# Tuning an antibody against a thioesterase domain

The surface this antibody covers is a patch of beta strands bordered by helices and loops. It belongs to a thioesterase domain-containing protein, and it offers exposed backbone, a few hydrophobic side chains and a scattering of charges. All structures and binding effects described here are computed, and none has been measured.

Target sequence: MLNSKKIPVKMLSQDAFSSWLGIKILEVEKGRCKVAMTVRKEMLNSMNKAHGGISYSLADTAFGFAANTHGKFAVSIETSINHIEALNEGDYLIAESVIEKVGNKLGFNIVEVKRGDELVALFKGVVYRTNKDWE

Starting antibody variable domains: VH: QVQLVQSGAEVKKPGSSVKVSCKASGGTSSSYVFSWVRQAPGQGLEWMGGIDVFEEKANYAQKFQGRVTITADESTSTAYMELSSLRSEDTAVYYCARADLERGGLPLDYWGRGTLVTVSS VL: DIQMTQSPSTLSASVGDRVTITCRASEGISYGLAWYQQKPGKAPKLLIYKATTLQSGVPSRFSGSRSGTEFTLTISSLQPDDFATYYCQQYYNDILTFGGGTKVEIK

Modelled complex:
Amino acid sequence: MLNSKKIPVKMLSQDAFSSWLGIKILEVEKGRCKVAMTVRKEMLNSMNKAHGGISYSLADTAFGFAANTHGKFAVSIETSINHIEALNEGDYLIAESVIEKVGNKLGFNIVEVKRGDELVALFKGVVYRTNKDWE
Amino acid sequence: QVQLVQSGAEVKKPGSSVKVSCKASGGTSSSYVFSWVRQAPGQGLEWMGGIDVFEEKANYAQKFQGRVTITADESTSTAYMELSSLRSEDTAVYYCARADLERGGLPLDYWGRGTLVTVSS
Amino acid sequence: DIQMTQSPSTLSASVGDRVTITCRASEGISYGLAWYQQKPGKAPKLLIYKATTLQSGVPSRFSGSRSGTEFTLTISSLQPDDFATYYCQQYYNDILTFGGGTKVEIK
Repeated sequence: MLNSKKIPVKMLSQDAFSSWLGIKILEVEKGRCKVAMTVRKEMLNSMNKAHGGISYSLADTAFGFAANTHGKFAVSIETSINHIEALNEGDYLIAESVIEKVGNKLGFNIVEVKRGDELVALFKGVVYRTNKDWE
Repeated sequence: QVQLVQSGAEVKKPGSSVKVSCKASGGTSSSYVFSWVRQAPGQGLEWMGGIDVFEEKANYAQKFQGRVTITADESTSTAYMELSSLRSEDTAVYYCARADLERGGLPLDYWGRGTLVTVSS
Repeated sequence: DIQMTQSPSTLSASVGDRVTITCRASEGISYGLAWYQQKPGKAPKLLIYKATTLQSGVPSRFSGSRSGTEFTLTISSLQPDDFATYYCQQYYNDILTFGGGTKVEIK
């Protein structure tokens, strides 16, 4: 059986999109995950700000990693995000799962995306926990 | 405060290998990266490679690819650098340095005192 | 590997002078650049990271700037303690590279 704290490492190693984003794992505990990335020039929209999908993708990664640390294979079924601050090229972003509720079939996470101490996005997500164990 | 303690000076013959250790103490985090940087006498700084301790992912400068192996032991907070097929040009001070990923990527904010490796016949 | 071209290699200056050291990256590195100071027999010391952010405890006479792929370290009024060798270093990706260094000497 794969160590549940190492499940996010396996997920990242097999995820070309997260690798392209330059996502790094900072911390993993059961039900919690902290990840980081840097906003790059190719991630900017026409206003020279990070595309809204960038902070979403970072938060979604933290969400998926945290949800899968309970050992069951989990898939995202609902997410929402509030974009609080615009993001610039070079911004170093950290997304961390703050609150989690795990039921038998459903998992609930809140993810805070920060630039330093500043909250820049707030994400909420629901996963469906399948019956399949991680190996 | 973070300290990086390196193994002691070594004298090696050409063609042999050297393995230098670097132990981190104080304020540890599984989210940091060790780097190995060398400096030959009177010369500039040269990054050799580094390792992300938690992800166990090492990266190497192209110049050293195939000759350097960087490993880490997360349980002891220790990184290792092994350089093979030593030449006289490898005589240098070998530094380990640390970057804290939570502080905005990989700036090397803590440095060891260096390990002198002398390669002579 | 990303090449860092640092200039000048040596700089002579007097106390009180404004000193400017430049590095140019061979490709875009965003703000992934650091500046280090090194004195003889000592390990390097981090001065600036993210191109413009001063490390804790570093005097405010040091500053960094970015224009595209060109980066500048400025010492607004050189002090006796500032005679040293300075290096830029990119950390944009997982393969780090240093500039060749700039030795700041007494004129």

Residues are numbered sequentially along each chain, without an antibody numbering scheme. Antibody residues are labelled heavy or light, and the binding loops are called CDRs.

At the start, the heavy chain lies over target Ile25 and Leu26 and reaches target Tyr92, while the light chain gathers around target Glu89. Each mutant is built on the incumbent, the best design so far.

Mutant 1. Heavy Gly105→Tyr weakens predicted binding to the target. This CDR-H3 glycine only grazes target Tyr92, and the new tyrosine cannot be placed reliably. There may be too little room for a ring. Glycine stays.

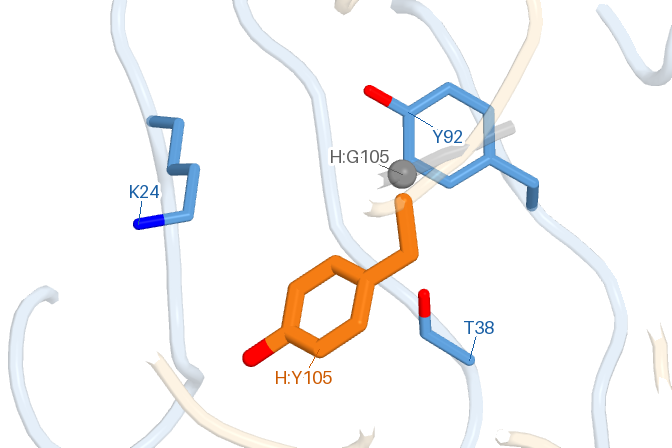
Heavy Gly105→Tyr, with the old side chain in gray, the new one in orange, and target Lys24, Thr38 and Tyr92 in blue. In every panel, a dashed line is a polar contact in that particular model; the discussion ignores those that don't recur across predictions.

Mutant 2. Relative to the incumbent, heavy Ser31→Gly with light Tyr92→Leu makes the antibody a better predicted binder. In CDR-H1, glycine trades serine's packing against target Leu26 for a hydrogen bond between the two backbones. In CDR-L3, leucine gives up tyrosine's contact with target Arg40, and elsewhere heavy Phe54 loses a backbone hydrogen bond to target Lys6. Neither mutation can be credited alone, and both carry forward.

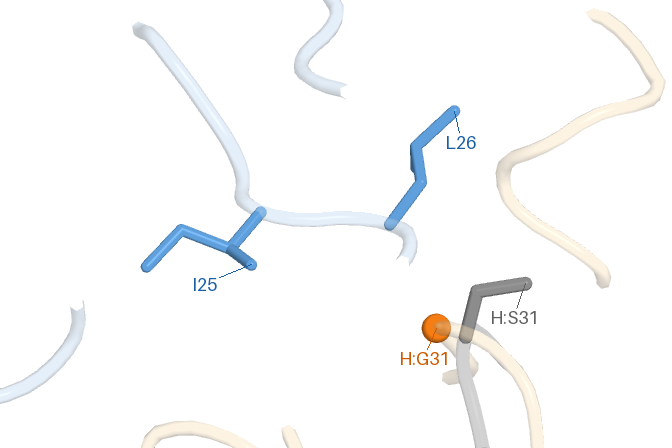
Heavy Ser31→Gly beside target Ile25 and Leu26.

Mutant 3. When heavy Gly104→Pro is introduced into the incumbent, modelled binding is greatly weakened. The glycine brushes target Tyr92, while the proline's position is uncertain. Proline's ring restricts the backbone and may forbid a turn that CDR-H3 needs. It is dropped.

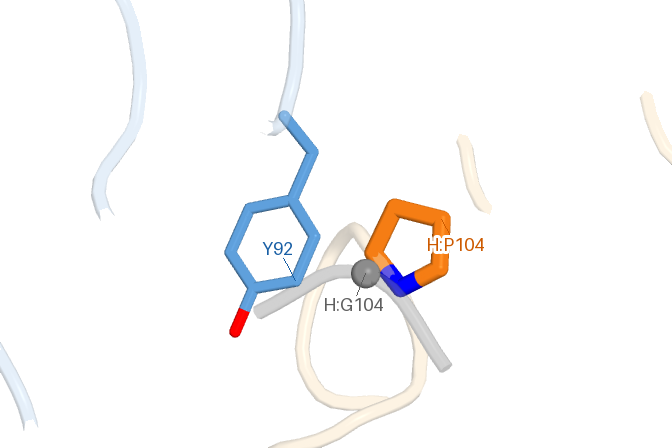
Heavy Gly104→Pro beside target Tyr92.

Mutant 4. As for heavy Gly31→Ser with heavy Phe54→Leu, the antibody is predicted to end up binding better. The restored serine rests against target Leu26 again, replacing the backbone hydrogen bond. In CDR-H2, phenylalanine touches target Val9, Ile25 and Val28, whereas leucine keeps only Ile25. The smaller hydrophobic group may fit more comfortably, though its effect is not isolated. This becomes the incumbent.

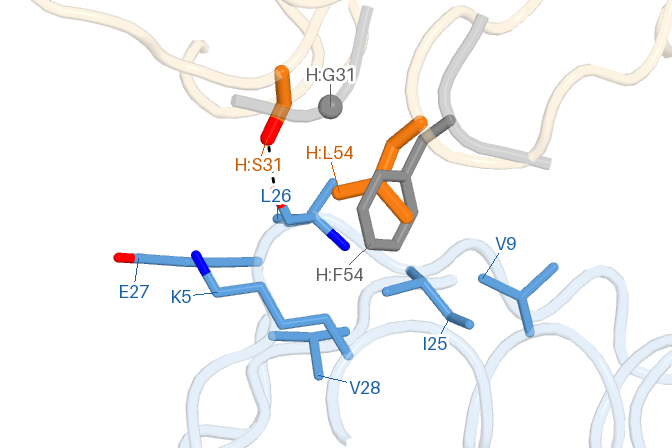
Heavy Phe54→Leu and Gly31→Ser with nearby target residues, including Val9, Ile25, Leu26 and Val28.

Mutant 5. Heavy Asp52→Asn modifies CDR-H2, and computed affinity rises. The swap removes a negative charge while keeping nearly the same shape. Both residues make only glancing contact with target Lys24, so the contacts do not explain the gain. One possibility is less repulsion within a loop that also carries heavy Glu55 and Glu56. Asparagine is kept.

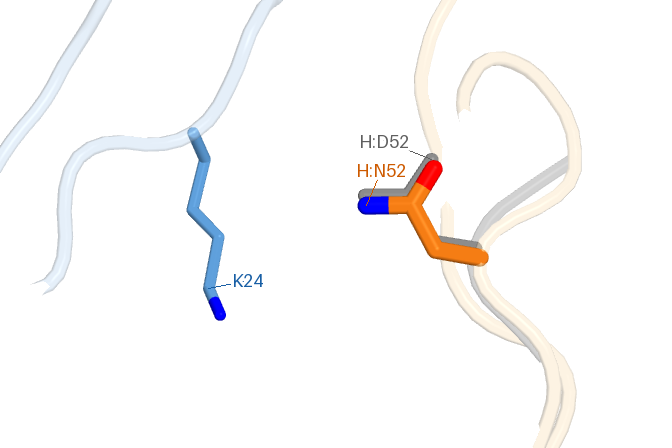
Heavy Asp52→Asn near target Lys24.

Mutant 6. With heavy Leu101→Phe and light Ser30→Gly included, the antibody is expected to underperform the incumbent by a wide margin. In CDR-H3, phenylalanine retains leucine's contact with target Leu26 and its backbone hydrogen bond to target Tyr92, and also reaches target Lys24. In CDR-L1, glycine lacks the hydroxyl that hydrogen bonds to target Glu89, and hardly meets that residue. The lost bond, the bulkier ring or both could be responsible. Neither mutation is kept.

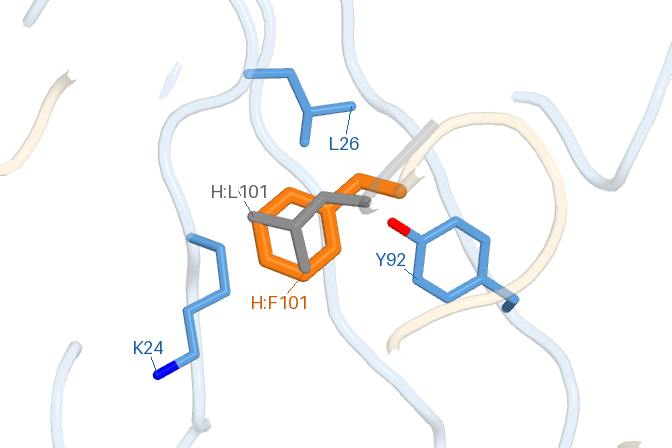
Heavy Leu101→Phe among target Lys24, Leu26 and Tyr92.

Mutant 7. Heavy Asn52→Glu with light Ser30→Tyr weakens predicted binding. Glutamate turns a marginal contact with target Lys24 into a salt bridge. Tyrosine spreads over target Arg40, Lys41 and Glu89 and bonds to the Lys41 backbone. However, target Glu89 loses both its hydrogen bond from the serine and its salt bridge with light Arg66, which may outweigh the additions. The pair is discarded.

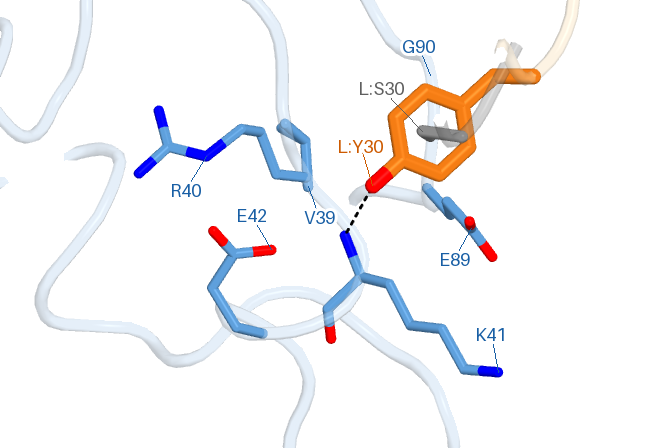
Light Ser30→Tyr with nearby target residues, including Arg40, Lys41 and Glu89.

Mutant 8. Compared with the incumbent, heavy Pro107→Ile gives a better predicted binder. Neither residue makes lasting contact with the target, and heavy Leu101 loses its packing against target Leu26. The benefit is presumably indirect, perhaps because CDR-H3 settles differently without proline's constraint. Isoleucine carries forward.

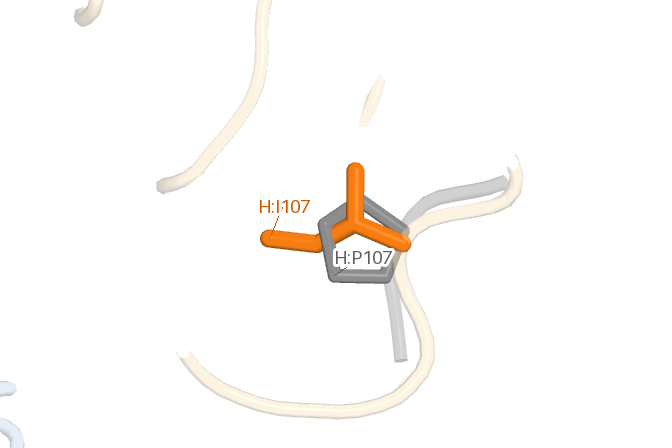
Heavy Pro107→Ile, with no target residue close enough to draw.

Mutant 9. When heavy Glu56→Tyr and light Tyr31→Arg are introduced, computed binding is weakened. The neutral tyrosine in CDR-H2 cannot keep glutamate's salt bridge with target Lys6. Arginine in CDR-L1 loses the old ring's contact with target Glu89 and, despite its opposite charge, forms no steady pairing with it. Other losses include the hydrogen bonds from light Ser30 to target Glu89 and from heavy Ser30 to the target Leu26 backbone. Either mutation could be costly, and both are dropped.

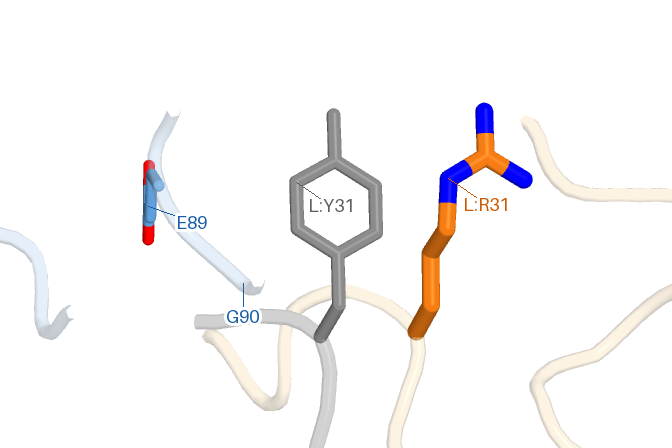
Light Tyr31→Arg near target Glu89 and Gly90.

Mutant 10. As for heavy Ser31→Glu, the antibody is predicted to bind far worse. In the incumbent, serine nestles against target Leu26 and hydrogen bonds to its backbone. Glutamate scarcely touches it, and light-chain packing against target Glu89 and Arg40 is lost too. A long, charged side chain probably suits this close approach to a strand poorly. Serine stays.

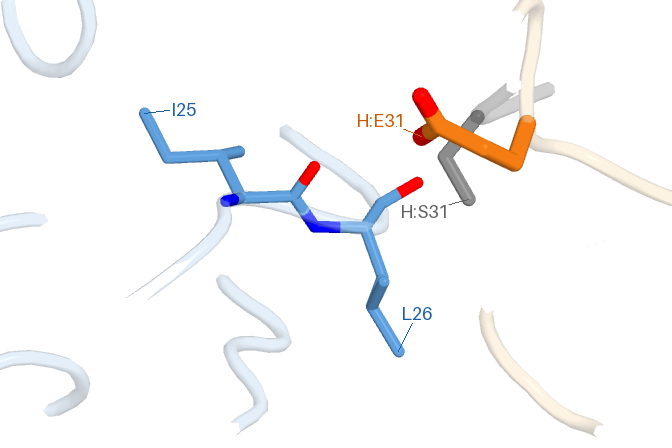
Heavy Ser31→Glu beside target Ile25 and Leu26.

Mutant 11. Heavy Gly105→Ala adds a single methyl group, and modelled affinity falls. Contact with target Tyr92 remains faint, but heavy Ser30 loses its bond to the target Leu26 backbone, and heavy Glu74 its salt bridge with target Lys5. Since tyrosine also fares worse here, the loop may need glycine's small size or backbone freedom. The incumbent stands.

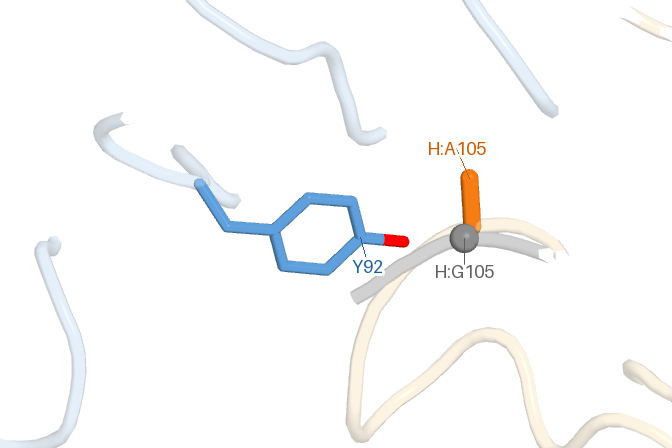
Heavy Gly105→Ala beside target Tyr92.

Mutant 12. As long as heavy Arg103→Pro is included, the antibody is expected to trail far behind the incumbent. Neither residue holds onto the target, so contacts offer no explanation. As at neighbouring heavy position 104, proline may distort CDR-H3. Arginine stays.

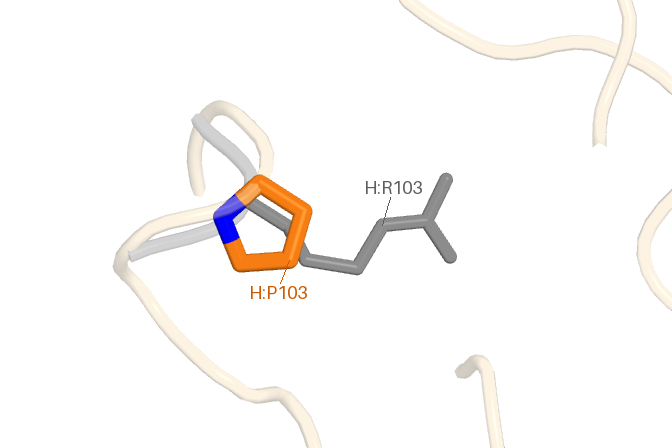
Heavy Arg103→Pro, with no target residue near enough to show.

Mutant 13. Light Ser30→Asp weakens predicted binding. Serine now hydrogen bonds to both target Glu89 and the target Lys41 backbone. Aspartate makes neither bond and puts a negative charge beside Glu89, which likely repels it. Light Tyr31 and Leu92 also lose their packing against the target. The mutation is dropped.

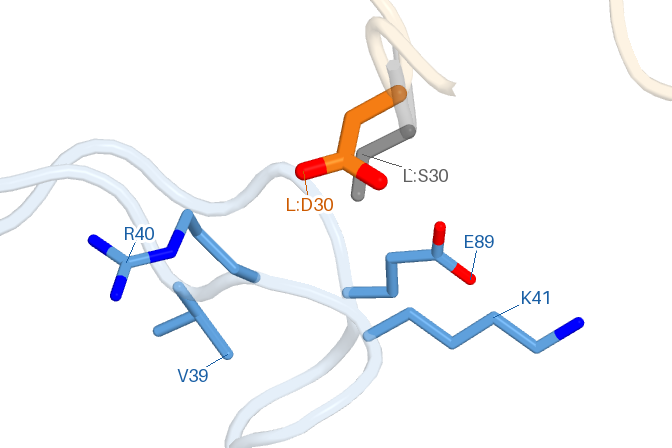
Light Ser30→Asp among target Val39, Arg40, Lys41 and Glu89.

Mutant 14. Relative to the incumbent, heavy Ser31→Thr makes a poorer predicted binder. Threonine preserves the hydrogen bond to the target Leu26 backbone but loses the packing, and heavy Ser30 loses its own bond to that backbone. Contacts from heavy Glu74 and light Tyr31 also disappear. Even one extra methyl seems to disturb the fit, so serine remains.

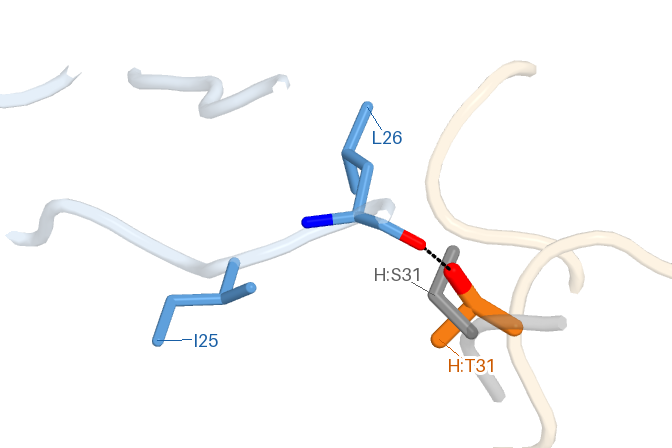
Heavy Ser31→Thr beside target Ile25 and Leu26.

Mutant 15. When heavy Ala58→Thr and heavy Asp109→Thr are introduced, computed binding is improved. These CDR-H2 and CDR-H3 positions have no stable target contact before or after, and heavy Glu74 loses its salt bridge with target Lys5. The contacts leave the gain unexplained, and either threonine could contribute. Both are kept.

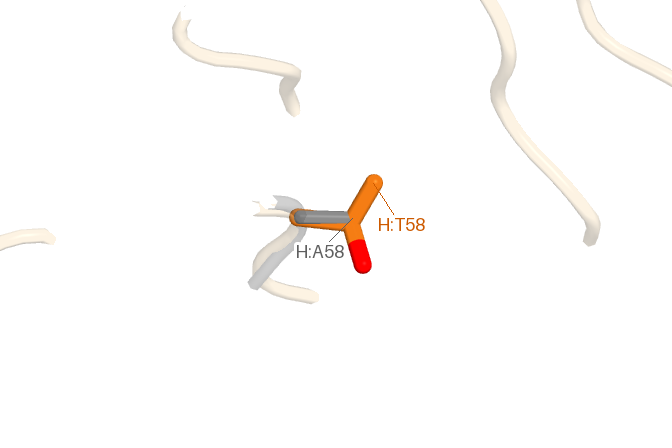
Heavy Ala58→Thr, with no target residue within drawing range.

Mutant 15 is the best design overall, with a confidently modelled interface and far better predicted binding than the start. It carries heavy Asp52→Asn, Phe54→Leu, Ala58→Thr, Pro107→Ile and Asp109→Thr, plus light Tyr92→Leu.

Final sequences: VH: QVQLVQSGAEVKKPGSSVKVSCKASGGTSSSYVFSWVRQAPGQGLEWMGGINVLEEKTNYAQKFQGRVTITADESTSTAYMELSSLRSEDTAVYYCARADLERGGLILTYWGRGTLVTVSS VL: DIQMTQSPSTLSASVGDRVTITCRASEGISYGLAWYQQKPGKAPKLLIYKATTLQSGVPSRFSGSRSGTEFTLTISSLQPDDFATYYCQQYLNDILTFGGGTKVEIK

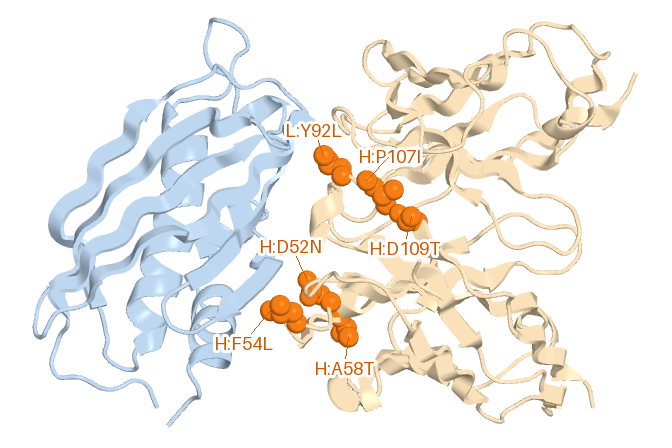
The final complex, with the target in pale blue, the antibody in pale orange and the side chains that differ from the start as orange spheres.

So what does this target want? Along its Ile25 and Leu26 strand, the predictions favor backbone hydrogen bonds and modest hydrophobic groups. Heavy Ser30, Ser31 and Glu55 supply the bonds, with position 31 best kept small. Heavy Leu54 covers target Ile25, while heavy Leu101 lies against target Lys24 and makes a backbone hydrogen bond to target Tyr92.

Around target Glu89, the favored arrangement is a small hydrogen bond donor at light 30, an aromatic ring at light 31 and a positive charge at light 66. Light Leu92 meets target Arg40 in the final model, and acidic heavy Glu56 and light Asp94 pair with target Lys6 and Lys24 respectively.

Behind these contacts, the predictions prefer neutral asparagine at heavy 52, glycines at heavy 104 and 105, and isoleucine over proline at heavy 107. They argue against proline at heavy 103 or 104, added bulk at heavy 31, and a negative charge facing target Glu89.